Researcher: An exposed phenylalanine sits on a helix of SsrA-binding protein from Bacteria candidate phyla, with lysines and arginines nearby. That is the site for a 74-residue minibinder.

The target sequence is MKKLVNKNRRAFYDYEIGDRYEAGMSLFGSEIKSIREGRVTLRGSFISIQGGEAFWKSGLIQPWEHMKQGTGHEDRRDRKLLLHKKELKKIIKAMDERGATIVPLALVLVRGRAKLQIAIAKGKKQYDKRHDLKEKDVKRRELAGSIRL

The starting binder is HNNLSEEEEEEIINMAIDFAKSFSPDISKKDVKIIKKLLRKVMKELKKSGKFTKDEIQDILFTTGFEILNELEQ

Backbone model:
Amino acid sequence: MKKLVNKNRRAFYDYEIGDRYEAGMSLFGSEIKSIREGRVTLRGSFISIQGGEAFWKSGLIQPWEHMKQGTGHEDRRDRKLLLHKKELKKIIKAMDERGATIVPLALVLVRGRAKLQIAIAKGKKQYDKRHDLKEKDVKRRELAGSIRL
Amino acid sequence: HNNLSEEEEEEIINMAIDFAKSFSPDISKKDVKIIKKLLRKVMKELKKSGKFTKDEIQDILFTTGFEILNELEQ
């Protein structure tokens, strides 16, 4: 059974979500404790490829309030993602060939281990925005033509 | 203050289902229909109460969709 720790709802509005992957993470013990308490923010974070490895950048894991002095972590540090080689190759190809962005969708606990759900994503079509803009911009001429004609 | 149109409601429900599918890519059409029906009921109840913002409704539906999926997989 998976436990949902947090989610990135904004990604579903901002992006067309493509292929999805579940990644492990290299975490400190203090980070795992904070995750179990739900002290995680995904919004505004992203995945970067550095030296052929994937990193979760700008993800927030808050310090655990009851940590002993000197045992904390930096809250927005880069965190290495653990992905199968084939998955990583698909991600790199999507970024290089299609200009895709890789975004986190959720953080879950699977048998006590933290996993980050990530996705290949492309900036959302402007269809819904263009529908509103059509009313504002130019389709008024086409509609007016229809009424007259 | 947050009056959701029927179109916005359906959009939120569909996004919550899409989010749930991230955790079970092999989910059956039958189970998707069950989740969607339940989420529509939850949406109706949340709107009727009048106590929730659009942001809170979205949060509840995403979480509820995930929880229903977990129950269906037991």
């Amino acid at each position: 059974m998976k436990k949902l720790v947090n989610k990135n709802r904004r990604a579903f509005y901002d992006y067309e979500i493509g292929d999805r992957y579940e990644a492990g993470m290299s975490l400190f013990g203090s980070e795992i404790k904070s995750i179990r308490e739900g002290r995680v923010t995904l919004r505004g974070s992203f995945i970067s490829i550095q030296g052929g490895e994937a990193f979760w950048k700008s993800g927030l894991i808050q310090p655990w309030e009851h940590m002993k002095q000197g045992t904390g972590h930096e809250d927005r540090r880069d965190r290495k993602l653990l992905l199968h080689k084939k998955e990583l190759k698909k991600i790199i190809k999507a970024m290089d060939e299609r200009g895709a962005t890789i975004v986190p969708l959720a953080l879950v606990l699977v048998r006590g281990r933290a996993k980050l759900q990530i996705a290949i994503a492309k900036g959302k079509k402007q269809y819904d925005k263009r529908h509103d803009l059509k009313e504002k911009d130019v389709k008024r001429r086409e509609l007016a033509g229809s009424i007259r004609l | 203050h947050n009056n959701l149109s029927e179109e916005e409601e359906e959009e939120i429900i569909n996004m919550a289902i899409d989010f749930a599918k991230s955790f079970s890519p092999d989910i059956s059409k039958k189970d998707v229909k069950i989740i969607k029906k339940l989420l529509r009921k939850v949406m109706k109840e949340l709107k009727k109460s009048g106590k929730f913002t659009k942001d809170e409704i979205q949060d509840i539906l995403f979480t509820t969709g995930f929880e229903i999926l977990n129950e269906l997989e037991q």

How do they meet?

Modeller: The structures and effects here all come from computation, with nothing measured experimentally. The binder's helix 1 and helix 3 both touch that phenylalanine, the target's Phe12. Helix 1 also reaches the target's strands, while helix 3 brings aspartates to its Lys7 and Arg9. Each mutant is compared with the template, meaning the best design so far.

Researcher: What does Phe19 to Leu do in the binder's helix 1?

Modeller: Predicted affinity decreases sharply. Phe19 lies against the target's Leu4, Lys7, Phe12 and Ala106, and with leucine no reliable binding arrangement emerges. The smaller side chain probably cannot fill the space as a flat ring does.

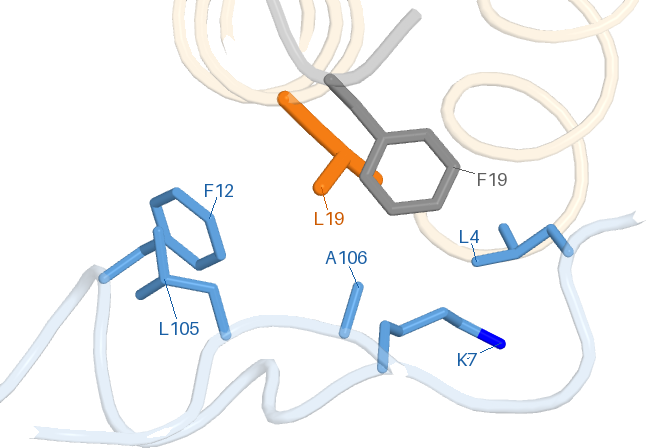
Phe19 to Leu near the target's Leu4, Lys7, Phe12 and Ala106, with the old side chain gray, the new one orange and target residues blue. Only one of the repeated predictions is pictured each time, with dashes for its possible hydrogen bonds; the discussion ignores those that don't recur across predictions.

Researcher: And Glu11 to Gln, Ile12 to Val and Phe19 to Ile together?

Modeller: The predicted effect is strongly negative, again without a dependable pose. The binder's Glu11 and Ile12 only graze the target's Tyr13, so the missing ring is the likeliest cause, although this mutant does not isolate it.

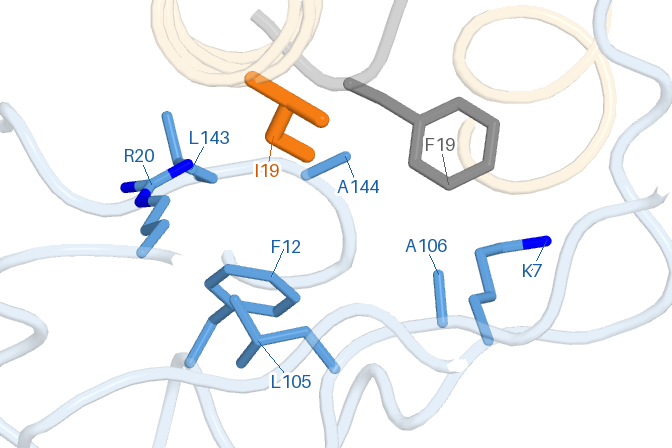
Phe19 to Ile, with the target's Lys7, Phe12, Leu105 and Ala106.

Researcher: What about Glu11 to Ile alone?

Modeller: Computed binding goes up, and this becomes the template. Where glutamate hardly reached the target, isoleucine rests against its Lys139 and Leu143, plausibly because a branched hydrocarbon suits leucine and the greasy stem of lysine. The binder shifts, bringing its Glu8 onto Leu143 too. The gain comes despite lost bonds to the target's Arg20, and despite the binder's Glu7 and Glu8 approaching the target's like-charged Glu135 and Glu142.

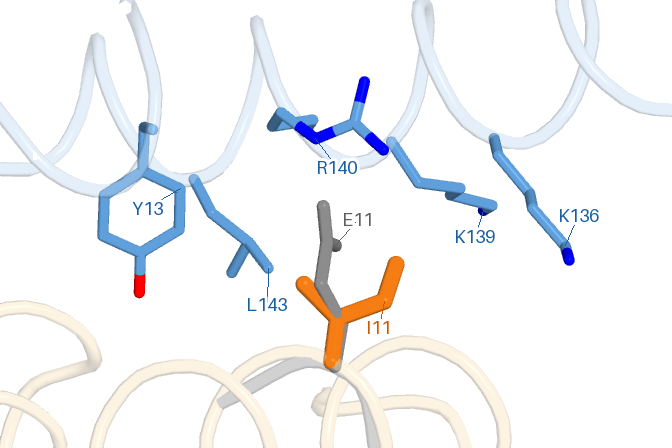
Glu11 to Ile near the target's Tyr13, Lys139 and Leu143, with the old binder laid onto the new pose.

Researcher: How does Lys54 to Gln fare in helix 3?

Modeller: It brings a large decrease in predicted affinity. The lysine only brushes the target's Ser146, and glutamine only brushes Ile147 and Arg148. The binder's Ile11 loses the target's Lys139, but other contacts form, so the contacts do not explain a drop this big.

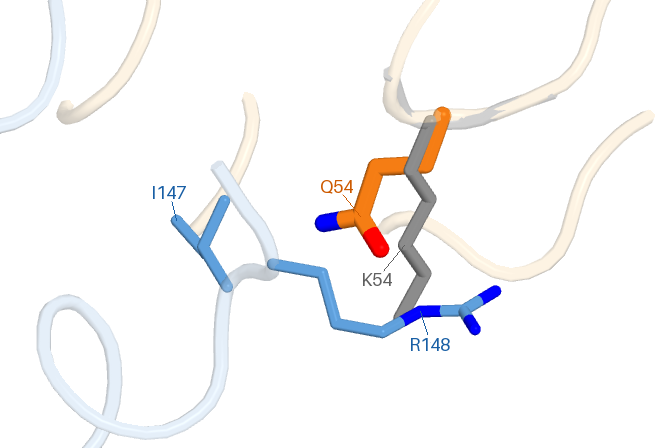
Lys54 to Gln beside the target's Ile147 and Arg148, with the old binder laid onto the new pose.

Researcher: And Phe62 to Gln, on the same helix?

Modeller: Computed binding goes down steeply. Phe62 covers the target's Lys7, Arg9 and Phe12, whereas the mutant has no trustworthy placement. An aromatic face can lie against both another ring and long basic side chains, which a flexible amide presumably does poorly.

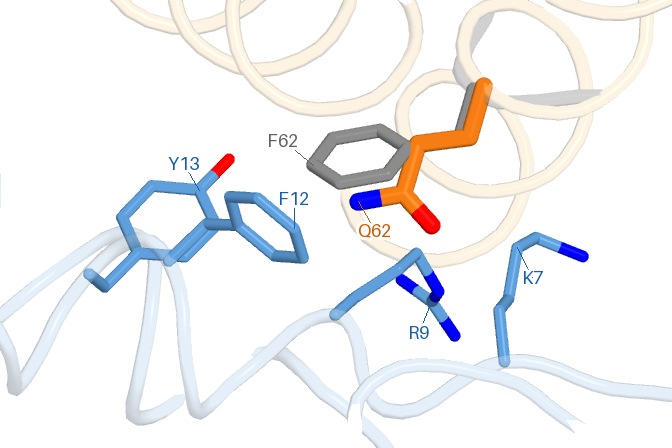
Phe62 to Gln near the target's Lys7, Arg9 and Phe12, with the mutant laid onto the earlier pose.

Researcher: What happens with the binder's Ile12 to Tyr?

Modeller: The predicted effect is negative. In the template, Ile12 touches the target's Leu143; tyrosine gives that up and merely skims Tyr13. A compact aliphatic group seems to fit here better than a long ring.

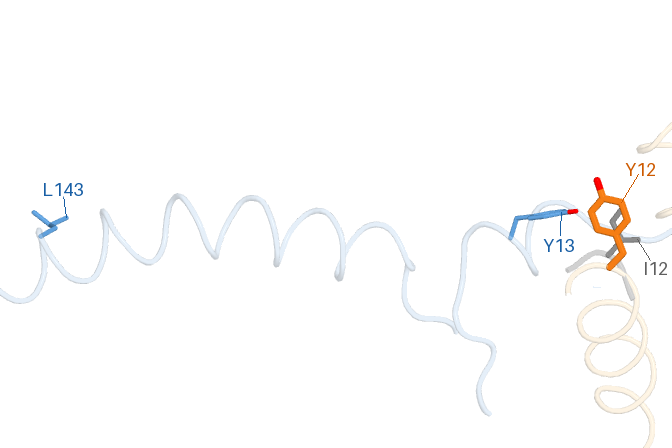
Ile12 to Tyr, with the target's Tyr13 and Leu143.

Researcher: Suppose Glu8 to Phe, Lys21 to Tyr and Pro25 to Asp come together.

Modeller: Predicted affinity decreases. Phe8 keeps the target's Leu143 and removes the like-charge pairing with Glu142, but loses Lys139. Position 21 stays marginal, and Asp25 drops the proline's contact with the target's Arg20. The binder's Asp18 and Ser22 regain bonds to that arginine, yet Ile11 loses Lys139 and Ile12 loses Leu143. No single replacement can be blamed.

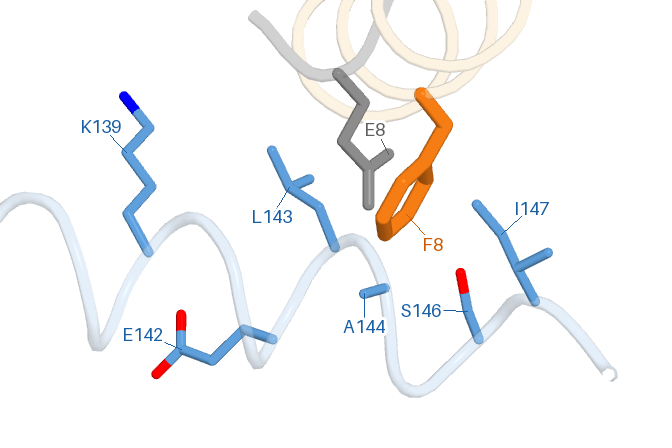
Glu8 to Phe, with the target's Lys139, Glu142 and Leu143.

Researcher: What about Phe23 to Leu in helix 1?

Modeller: Computed binding goes down. Phe23 spans Ala106, Val108 and Gln117 on the target's strands. Leucine keeps Gln117 and adds a backbone hydrogen bond to the target's Lys2, but seems too short to cover the two hydrophobic residues.

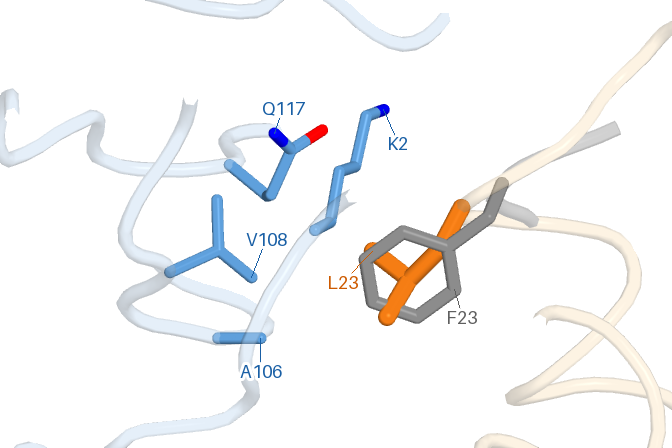
Phe23 to Leu, with the target's Lys2, Ala106, Val108 and Gln117.

Researcher: And Phe23 to Trp?

Modeller: The predicted effect is heavily negative, and the binder finds no convincing position. Taken with leucine, this suggests that the patch is selective for shape, with the double ring probably too bulky.

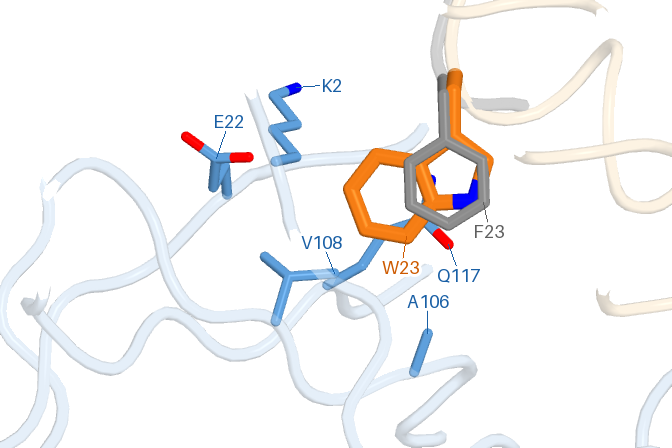
Phe23 to Trp, with the target's Ala106, Val108 and Gln117.

Researcher: How do Glu8 to Tyr, Met15 to Trp and Ser22 to Ala combine?

Modeller: Predicted affinity decreases greatly. Tyr8 leaves the target's Lys139 and Leu143, Trp15 keeps Tyr13 but loses Phe12, and Ala22 trades Phe12 and Arg20 for a backbone hydrogen bond to Gln117. The pose moves, and the binder's Ile11 loses both its partners. Added bulk may displace helix 1, but the individual effects cannot be separated.

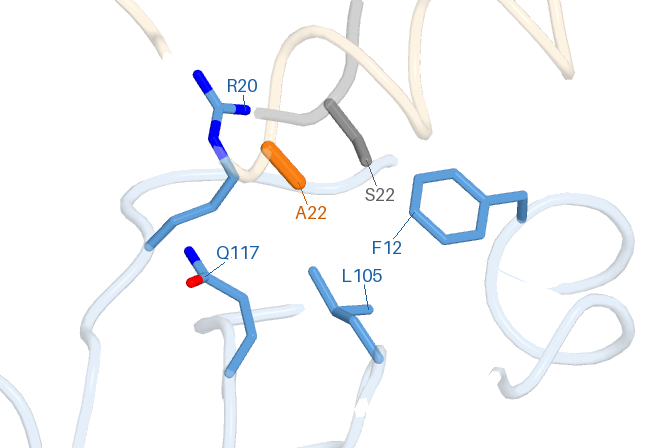
Ser22 to Ala, with the target's Phe12, Arg20 and Gln117.

Researcher: What does Phe19 to Tyr give?

Modeller: Computed binding goes far down, with no credible pose. The ring remains, so the added hydroxyl probably crowds the space by the target's Leu4 and Ala106 or is buried without a partner. Being aromatic is apparently not enough here.

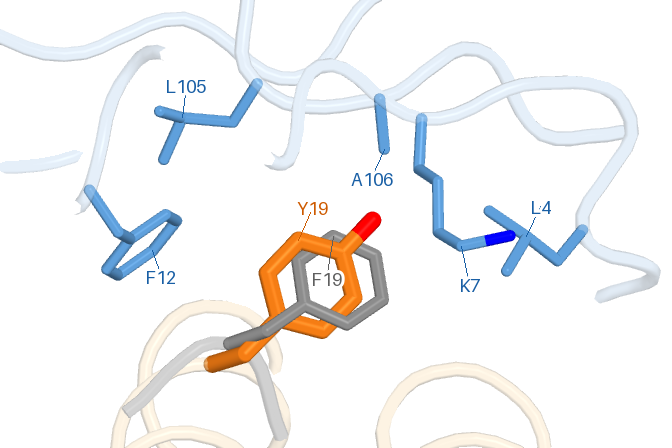
Phe19 to Tyr, with the target's Leu4, Lys7, Phe12 and Ala106.

Researcher: And Asp55 to Asn in helix 3?

Modeller: The predicted effect is negative. Asp55 forms a salt bridge with the target's Arg9, touches Ile147 and Arg148, and hydrogen-bonds to the Arg148 backbone. Asparagine still hydrogen-bonds to Arg9 and touches Ile147, but loses the salt bridge and Arg148. Since the shapes are so similar, charge is the likely difference.

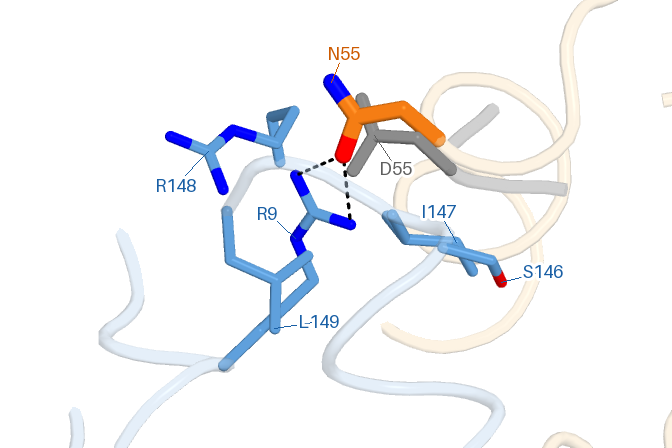
Asp55 to Asn, with the target's Arg9, Ile147 and Arg148.

Researcher: What about Gln58 to Asp, a turn along that helix?

Modeller: Predicted affinity increases, and Asp58 joins Ile11 in the template. Glutamine leaned on the target's Arg9 and hydrogen-bonded to Tyr13, Ser146 and the Leu143 backbone. Aspartate keeps the Tyr13 bond, nestles against Tyr13 and Ile147, and forms a salt bridge with Arg9. That extra charge pairing probably helps, as may the binder's Asp18 regaining its bonds to the target's Arg20.

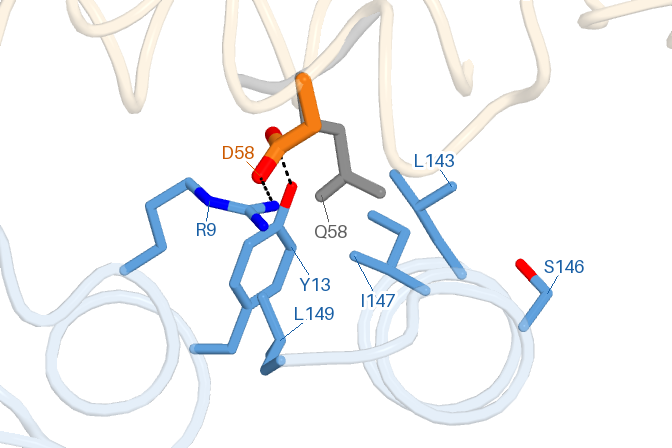
Gln58 to Asp, with the target's Arg9, Tyr13, Ser146 and Ile147.

Researcher: Then Phe23 to Gln, Asp58 to Ser and Asp59 to Glu together?

Modeller: There is a large fall in computed binding. Gln23 hydrogen-bonds to the target's Lys2 and Gln117 but abandons Ala106 and Val108. Ser58 hydrogen-bonds to Arg9 and Tyr13 without a salt bridge, while Glu59 preserves the salt bridges to Lys7 and Arg9. Losing the ring and the charge fits the earlier mutants, though their shares are unknown.

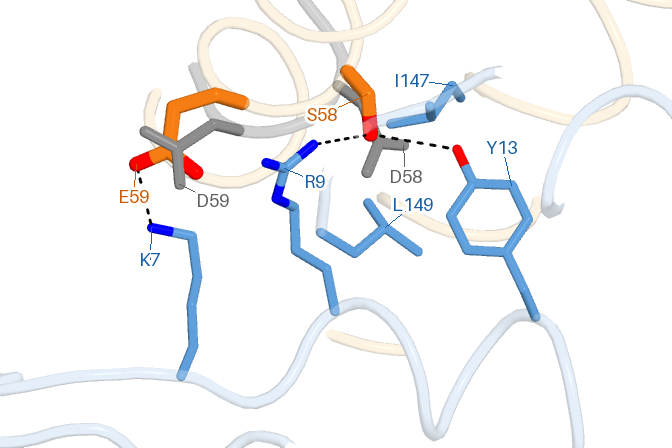
Asp58 to Ser and Asp59 to Glu, with the target's Lys7, Arg9 and Tyr13.

Researcher: And the binder's Glu7 to Tyr?

Modeller: The predicted effect is about neutral, so the template keeps glutamate. Both side chains lie against the target's Lys139, and only glutamate forms a salt bridge with it. That bridge may be worth little, or the ring may compensate.

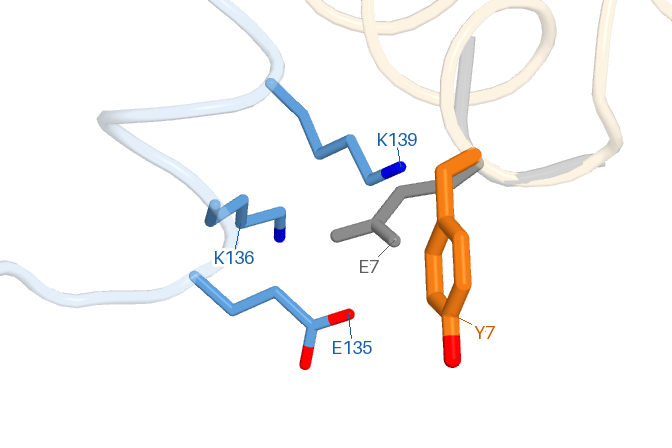
Glu7 to Tyr, with the target's Glu135, Lys136 and Lys139.

Researcher: What about Met15 to Ala, Glu67 to Leu and Glu71 to Ala?

Modeller: The predicted effect is positive, and all three enter the template. Met15 touched the target's Phe12, Tyr13 and Arg140; alanine keeps only Tyr13, which the binder's Ile11 and Phe62 now reach too. Positions 67 and 71, in helix 3, make no lasting target contact before or after. The smaller residue may let Tyr13 settle closer, but removing two charges could also matter, so the credit stays with the group.

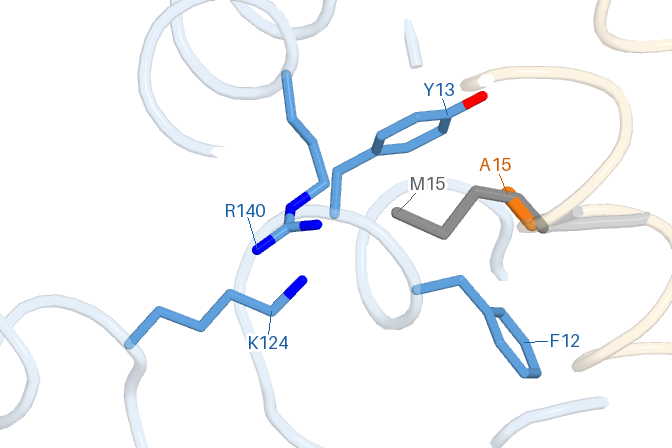
Met15 to Ala, with the target's Phe12, Tyr13 and Arg140.

Researcher: And Phe62 to Trp?

Modeller: Predicted affinity decreases by a wide margin. Tryptophan touches the same target residues, Lys7, Arg9, Phe12 and Tyr13. However, the binder's Ile11 loses Tyr13, and Asp58 no longer sits snugly against Arg9 and Tyr13. The larger ring may push its neighbours out of place.

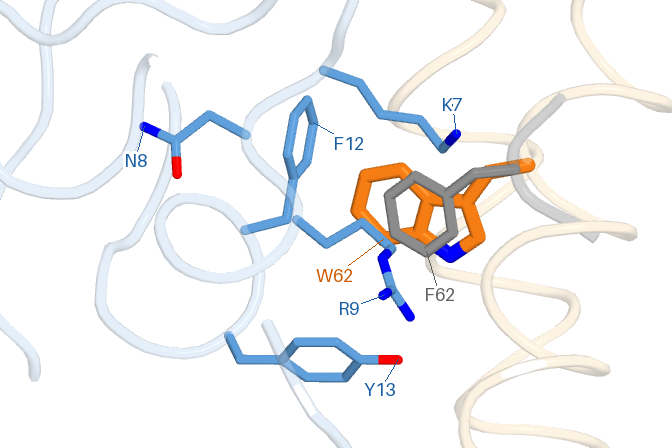
Phe62 to Trp, with the target's Lys7, Arg9, Phe12 and Tyr13.

Researcher: Which design is best overall?

Modeller: The template carrying Glu11 to Ile, Met15 to Ala, Gln58 to Asp, Glu67 to Leu and Glu71 to Ala. Its predicted binding is far better than the start's, and its interface is modelled with confidence.

Its sequence is HNNLSEEEEEIIINAAIDFAKSFSPDISKKDVKIIKKLLRKVMKELKKSGKFTKDEIDDILFTTGFLILNALEQ

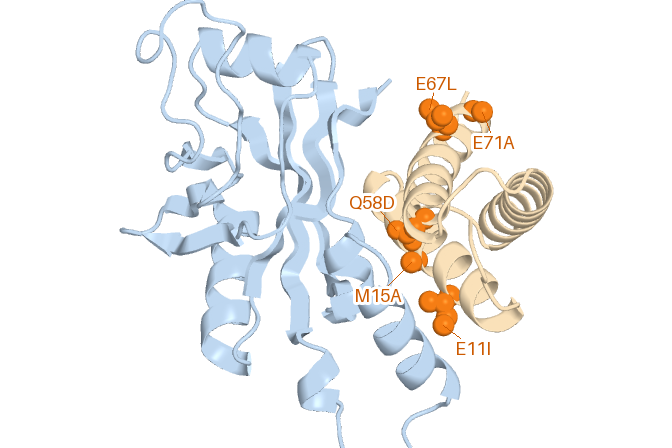
The final complex, with the target pale blue, the binder pale orange and side chains that differ from the start as orange spheres.

Researcher: What does this target want from a binder?

Modeller: The predictions favor phenylalanine at binder positions 19 and 62, around the target's Phe12, and at 23, over its Ala106 and Val108. They favor acidic residues at 55, 58 and 59 facing the target's Arg9, with 59 also reaching Lys7. Isoleucines at 11 and 12 suit the target's Leu143, and alanine at 15 fits beside its Tyr13, at least alongside Leu67 and Ala71. They argue against making the three phenylalanines smaller, larger or more polar, neutralizing the acids at 55 and 58, putting a bulky ring at 12, or exchanging Lys54 for glutamine.